Engineer: The target is the 2Fe-2S ferredoxin-type domain of phthalate dioxygenase reductase from Burkholderia cepacia. The site spans strands and loops, largely near its N-terminus, and the binder is an antibody Fv.

Target: FTVRLSRSGTSFEIPANRSILEVLRDANVRVPSSCESGTCGSCKTALCSGEADHRDMVLRDDEKGTQIMVCVSRAKSAELVLDL

Starting design: VH: QVQLVESGGGVVRPGRSLRLSCAASGFTFSDYSMNWVRQAPGKGLEWVAYILSDGRLKYYRDSVKGRFTISRDDSKNTLYLQMNSLRTEDTAVYYCAREDKKKIRPYISLYVLGVWGLGTTVTVSS VL: DIVMTQSPLSLSVTPGEPASISCRSSQSLLAGTGLNYLDWYLQKPGHSPQLLIYLASYRDSGVPDRFSGSGSGTEYTLKISRVEAEDVGVYYCMQKMDWPLTFGQGTKLEIK

In silico complex, binder last:
């Protein structure tokens, strides 16, 4: 799937074997992450568009439409747009 | 052939409203984010507004925020700019522009204003 | 807003001679990826703008190789190695590092 960063206007392809966080860090995009297991909320990112496949243990149901844990979660749609 | 054609321009008094349309053809409109860019007579280019391909994200320049609304109707292949409370400083030729994706490196792409319409003229005068 | 400043604002060039246009930004346009978020557009007389150069140095498809872009950070240059009559128009730099998108004032290129 593809991740677009809404503020910088850059897109990244996220392969099946890598997290969103890993791809963004390899590209020197600053994303906060003190916990990479999806349990602490430090990789919580605003989701502007797309449908997330939530795999975290942190987000409330009322957050899942507008937030994603980029360290563990993936996409159900072909593209996600993040507020980065 | 990819084409964008703007319409809806005209001469209006300050405080009035206009709606601009941008008719798209030759491509799958719903796949593309769109922009409005304007140019005052004898002046340079000025970006006005942006809408994401699915319509869920919009940006505006500060001078039009609250007065202008960008929207799209994918069933009609049409981009819109609703312009309310028009001012003399809104006088310009208005272009719609398609955002095109450029693949730069493996797994990295960026976006440009790759396709521009013909422009429609808006004149706001007393 | 990121302010884009072009110089010169006008230039008159003998056909076959080189031309150079500068663009300066109030903030760095160099992203962490190493890419410079600066594009160049040409507006020929009576026409809509067209993309020439993206990301400071990449020529768009169909743009002649006499056009080249360079620079990084806050200073960028567009060069035309040999100006032709069809190159007449107004050249704009545009930053896409941050919203709102902003253009330089334009540089009018004329043939003398």
């Amino acid at each position: 799937f593809t991740v677009r960063l809404s503020r910088s206007g850059t897109s990244f392809e996220i392969p099946a074997n890598r997290s969103i966080l890993e791809v963004l860090r390899d590209a020197n995009v600053r994303v906060p992450s003190s916990c990479e297991s999806g349990t602490c909320g430090s990789c919580k990112t605003a989701l502007c568009s797309g449908e997330a496949d939530h795999r975290d243990m942190v987000l409330r149901d009322d957050e899942k439409g507008t937030q994603i844990m980029v360290c563990v979660s993936r996409a159900k749609s072909a593209e996600l747009v993040l507020d980065l | 052939q990819v084409q964008l054609v703007e319409s809806g321009g005209g001469v209006v008094r300050p405080g009035r409203s206009l709606r601009l349309s941008c008719a798209a053809s030759g491509f799958t409109f719903s796949d593309y984010s769109m922009n409005w860019v304007r140019q005052a007579p004898g002046k340079g280019l000025e970006w006005v507004a942006y809408i994401l391909s699915d319509g869920r994200l919009k940006y505006y320049r500060d001078s039009v925020k609250g007065r202008f609304t960008i929207s799209r109707d994918d069933s009609k292949n049409t981009l819109y700019l609703q312009m309310n409370s028009l001012r003399t400083e809104d006088t310009a030729v208005y272009y719609c522009a398609r955002e095109d994706k450029k693949k730069i490196r493996p797994y990295i792409s960026l976006y440009v204003l790759g396709v521009w319409g013909l422009g429609t003229t808006v004149t706001v005068s007393s | 807003d990121i302010v884009m400043t072009q110089s010169p604002l006008s230039l008159s060039v003998t056909p076959g001679e080189p031309a150079s246009i500068s663009c300066r930004s109030s903030q760095s346009l160099l992203a962490g990826t190493g890419l410079n978020y600066l594009d160049w557009y040409l507006q020929k007389p009576g026409h809509s703008p067209q993309l020439l150069i993206y990301l400071a140095s990449y020529r768009d498809s169909g743009v002649p190789d006499r056009f080249s872009g360079s620079g990084s950070g806050t200073e960028y240059t567009l060069k035309i190695s040999r100006v032709e009559a069809e190159d007449v128009g107004v050249y704009y730099c545009m930053q896409k590092m941050d919203w709102p998108l902003t253009f330089g004032q334009g540089t009018k290129l004329e043939i003398k």

How do they meet?

Analyst: Every structure and every effect on binding here comes from a model, with nothing measured in an assay. Numbering is sequential along each chain. In CDR-H3, heavy Y107 and S109 pair their backbones with target E13 and S11, while heavy E99 forms a salt bridge with target R4. CDR-H2 reaches target S49 and V81, and the light chain meets target S6 to S8, T10 and N28. Each trial builds on the best design so far, the baseline.

Engineer: What about heavy Y107R? The tyrosine rests against target E13, besides pairing with its backbone.

Analyst: Predicted binding is about the same, so the edit is not kept. Arginine preserves both contacts and reaches target P15. The backbone bond probably works with either side chain.

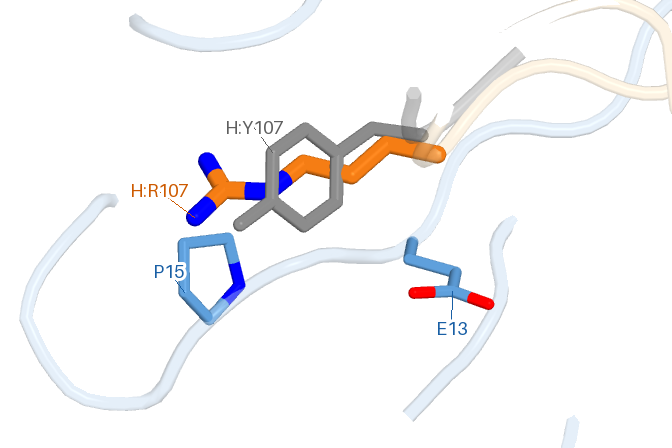
Heavy Y107R beside target E13 and P15, with the old side chain gray, the new one orange and target residues blue. Each close-up shows one of several predicted models, with close polar atoms joined by dashes; the text follows the consensus of the predictions, so the two can differ.

Engineer: And light G32S? This CDR-L1 glycine hydrogen-bonds through its backbone to target N28.

Analyst: The model sees no real change, and the baseline stands. Serine lies against target N28 and bonds to its backbone, perhaps trading one hydrogen bond for an equivalent.

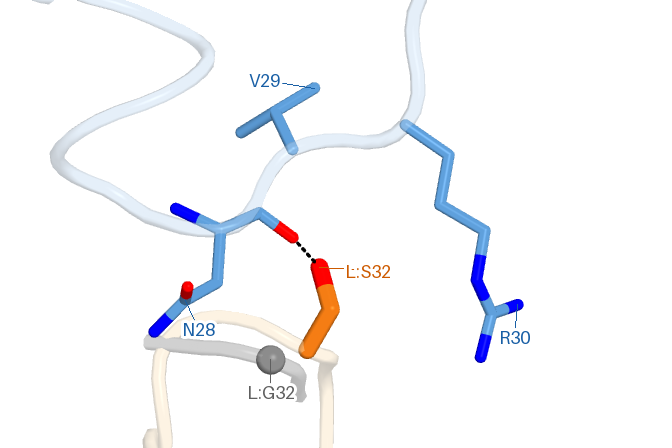
Light G32S with target N28, V29 and R30.

Engineer: What of heavy Y107R+I108L? The old residues contact target E13 and F12, respectively.

Analyst: The pair is predicted to bind much like the baseline and is dropped. Arginine again adds target P15, and leucine touches target T10 as well as F12. Either branched hydrophobic residue seems adequate beside that ring.

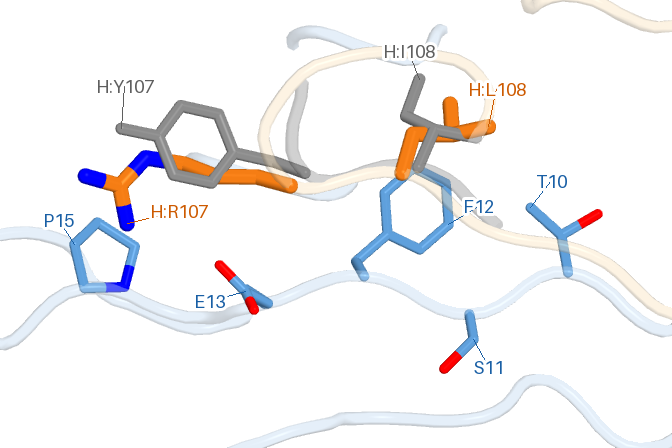
Heavy Y107R+I108L with target T10, S11, F12, E13 and P15.

Engineer: How about heavy S53Y+Y107R? The CDR-H2 serine has no lasting target contact, and the old tyrosine sits against target E13.

Analyst: This is predicted to strengthen binding, and both edits enter the baseline. Heavy Y53 hydrogen-bonds to target E79, while heavy R107 adds contact with target P15 and a salt bridge to E13. Since heavy Y107R alone is neutral, the gain probably depends on Y53 spanning a gap serine cannot, though the two may cooperate.

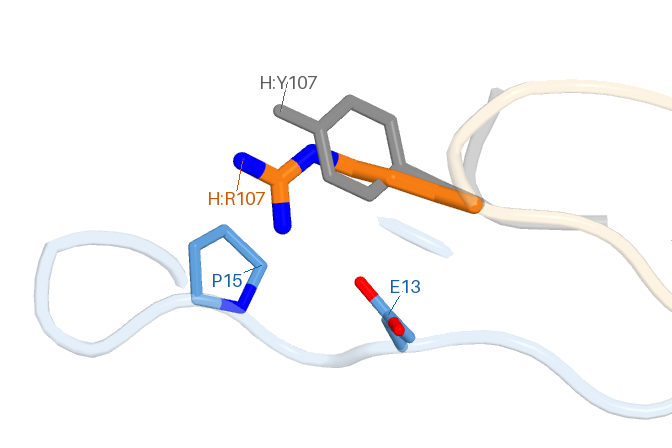
Heavy Y107R with target E13 and P15.

Engineer: Then heavy K102I+I108L, in CDR-H3? The lysine makes no consistent contact, and the isoleucine leans on target F12.

Analyst: Predicted binding hardly moves, so neither stays. Heavy I102 finds no partner, leucine again adds target T10, and heavy R107 loses its salt bridge. Extra contact need not mean a better interface.

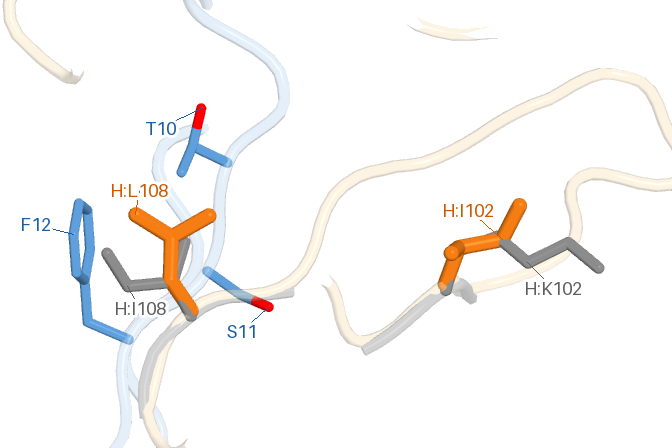
Heavy K102I+I108L with target T10, S11 and F12.

Engineer: What does light M97F do? This CDR-L3 methionine only grazes target R7.

Analyst: The design is about as likely to bind, by the model, and the baseline holds. Phenylalanine also just brushes target R7, so its ring probably buries little surface.

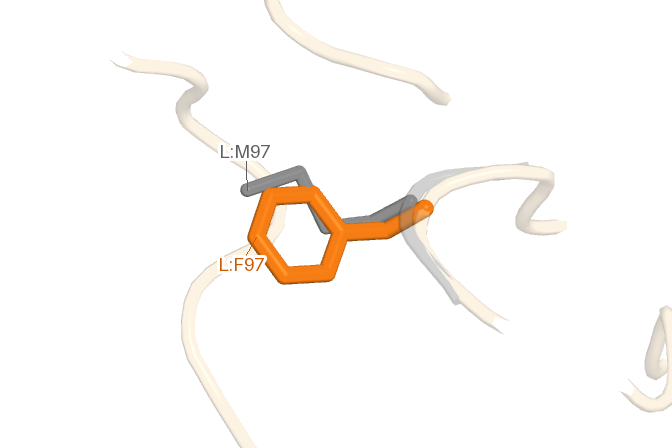
Light M97F, with no target residue near enough to draw.

Engineer: And heavy D54H? The CDR-H2 aspartate hydrogen-bonds to target S49.

Analyst: It is predicted to weaken binding greatly, so aspartate stays. Histidine scarcely reaches target S49, and heavy R107 loses its salt bridge and its contact with target P15. A compact carboxylate accepts hydrogen bonds well, and the bulkier ring probably cannot match its geometry.

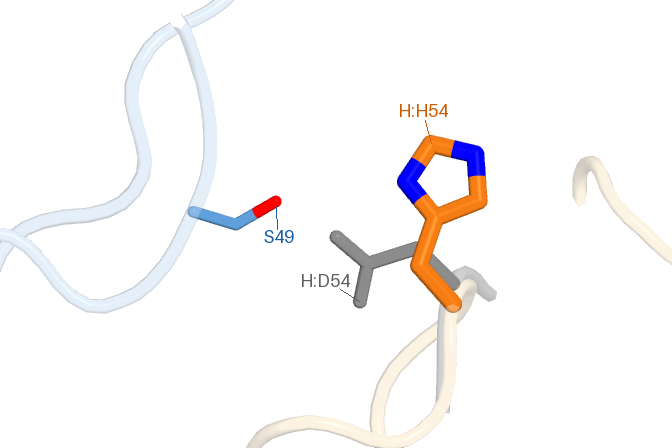
Heavy D54H with target S49.

Engineer: What about light D60Y+M97F? The CDR-L2 aspartate has no stable target contact, and the methionine skims target R7.

Analyst: This design is predicted to bind slightly more tightly and becomes the baseline. Light Y60 gains no steady partner, and F97 remains marginal. Light M97F alone is neutral, which points to D60Y or the combination, but the contacts do not explain the gain.

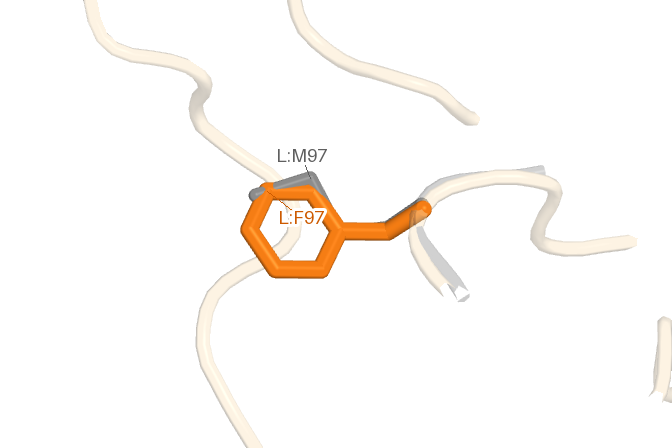
Light M97F, with no target residue within drawing distance.

Engineer: How does heavy Y53H+R107G fare? The tyrosine bonds to target E79, and the arginine engages target E13 and P15.

Analyst: The pair is predicted to diminish binding and is set aside. Histidine still bonds to target E79, but glycine retains only the backbone bond to E13, and heavy L52 leaves target V81. Lost packing or a more flexible CDR-H3 could be responsible, though this trial cannot separate the edits.

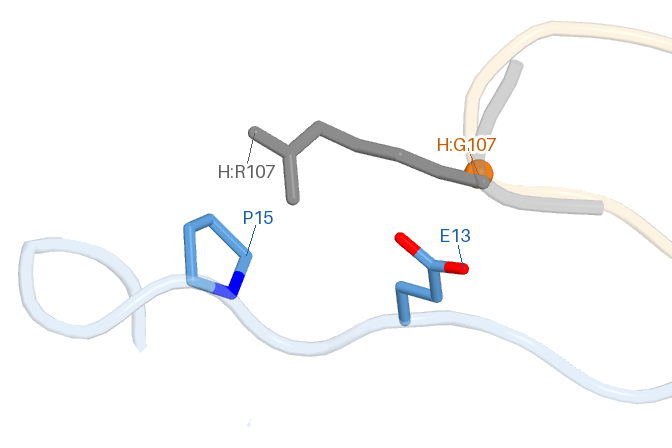
Heavy R107G with target E13 and P15.

Engineer: And light T33I? The CDR-L1 threonine sits against target F12.

Analyst: It is predicted to boost binding slightly and is carried forward. Isoleucine touches both target F12 and the helix residue A27, and heavy K103 gains a salt bridge to target E13. A larger, nonpolar side chain plausibly suits those two hydrophobic neighbours.

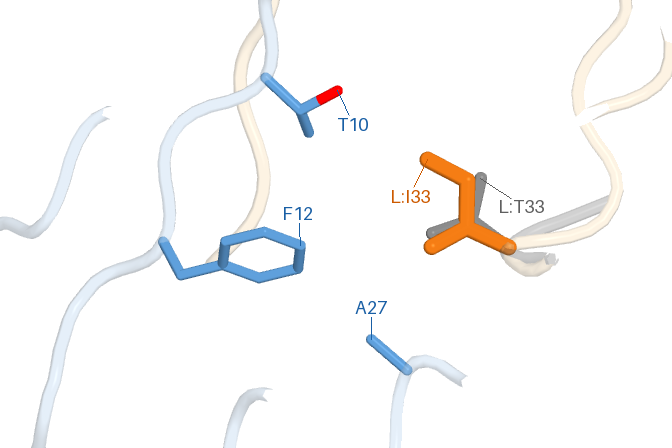
Light T33I with target T10, F12 and A27.

Engineer: What happens with heavy L57H? This CDR-H2 leucine lightly brushes target S6 and C48.

Analyst: The design is less likely to bind, by the model, so leucine remains. Histidine settles against target C48, but heavy K103 loses its salt bridge and heavy R107 leaves target P15. The closer local contact may come at the expense of CDR-H3's fit.

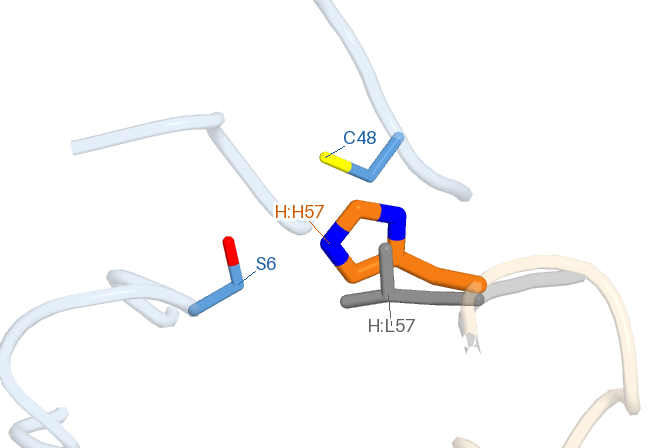
Heavy L57H with target S6 and C48.

Engineer: What of heavy D54S + light K96S? The aspartate bonds to target S49, and the CDR-L3 lysine just reaches target S8.

Analyst: This is predicted to bind far more weakly, and neither edit is kept. The model cannot place the antibody reliably, so new contacts cannot be read. Losing the aspartate is a plausible cause, given heavy D54H, but the light edit may contribute.

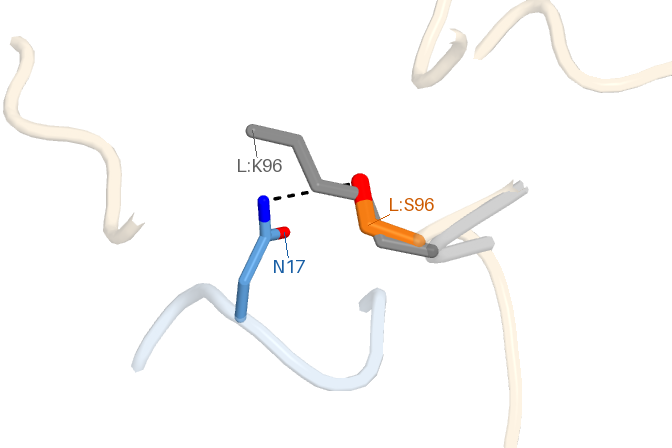
Light K96S with target N17, the old binder laid onto the new pose.

Engineer: And heavy L52V+D54T? In CDR-H2, the leucine rests on target V81 and the aspartate bonds to target S49.

Analyst: Binding is predicted to weaken sharply, leaving the baseline unchanged. Again the pose is uncertain. Valine may be too short and threonine a poor substitute for a carboxylate, but neither edit is isolated.

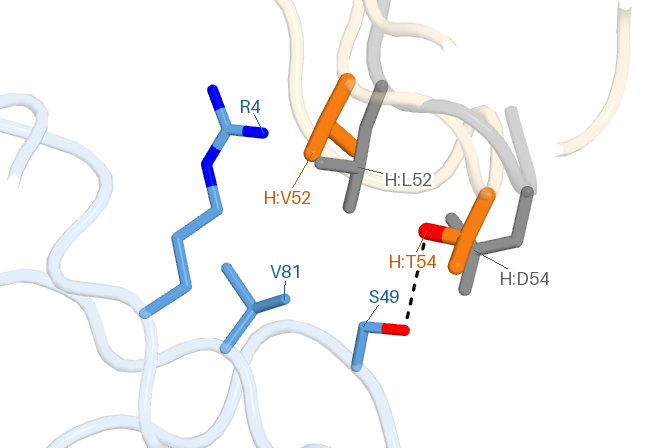
Heavy L52V+D54T with target R4, S49 and V81.

Engineer: What about heavy R107Y? The arginine lies against target E13 and P15, with a backbone bond and a salt bridge to E13.

Analyst: Predicted binding is essentially unchanged, and arginine stays. Tyrosine keeps the backbone bond and packing at target E13, while the salt bridges from heavy R107 and K103 disappear. That suggests they add little, and supports heavy S53Y as the source of the earlier gain.

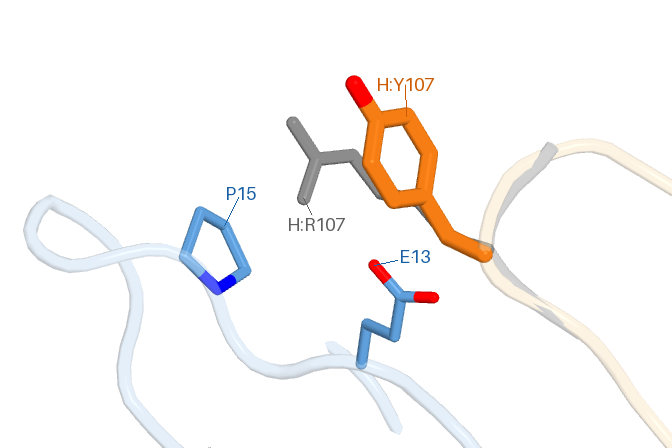
Heavy R107Y with target E13 and P15.

Engineer: And heavy D54H on this baseline, where aspartate still bonds to target S49?

Analyst: It is predicted to bind more weakly and is not adopted. Histidine holds no lasting contact, heavy Y53 loses packing against target E79, and light I33 leaves target F12. The aspartate's bond may help seat the wider interface.

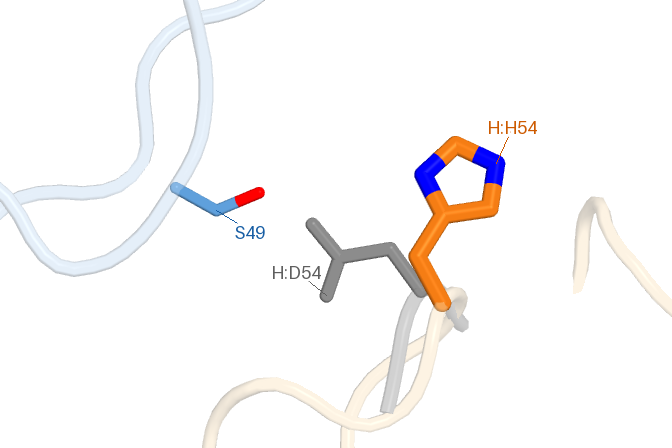
Heavy D54H beside target S49.

Engineer: Which design is best overall?

Analyst: The one carrying heavy S53Y+Y107R and light T33I+D60Y+M97F. It is predicted to bind far more tightly than the start, with a confidently modelled interface.

Final design: VH: QVQLVESGGGVVRPGRSLRLSCAASGFTFSDYSMNWVRQAPGKGLEWVAYILYDGRLKYYRDSVKGRFTISRDDSKNTLYLQMNSLRTEDTAVYYCAREDKKKIRPRISLYVLGVWGLGTTVTVSS VL: DIVMTQSPLSLSVTPGEPASISCRSSQSLLAGIGLNYLDWYLQKPGHSPQLLIYLASYRYSGVPDRFSGSGSGTEYTLKISRVEAEDVGVYYCMQKFDWPLTFGQGTKLEIK

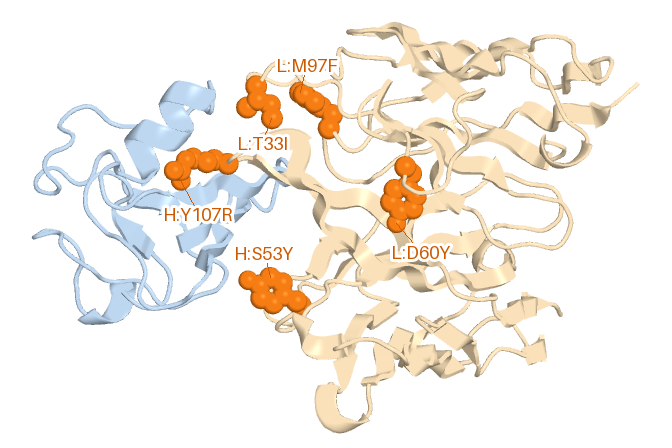
The whole final complex, target pale blue and binder pale orange, with side chains that differ from the start as orange spheres.

Engineer: So what does this target want from a binder?

Analyst: The predictions favor backbone pairing from heavy positions 107 and 109 to target E13 and S11. Arginine or tyrosine serves at heavy 107, and isoleucine or leucine at heavy 108, against target F12. Heavy Y50, Y59, E99 and Y111 and light Y37 and W99 also hold the stretch from target R4 to S11, though no trial varies them.

The clearest preferences are in CDR-H2: aspartate at heavy 54 for target S49 and, by inference, tyrosine at heavy 53 for target E79. Hydrophobic isoleucine at light 33 adds a little against target F12 and A27, while the small gain from light D60Y+M97F is unexplained. The predictions argue against histidine at heavy 57, against heavy Y53H+R107G, and above all against replacing heavy D54, since every variant lacking it is expected to bind more weakly.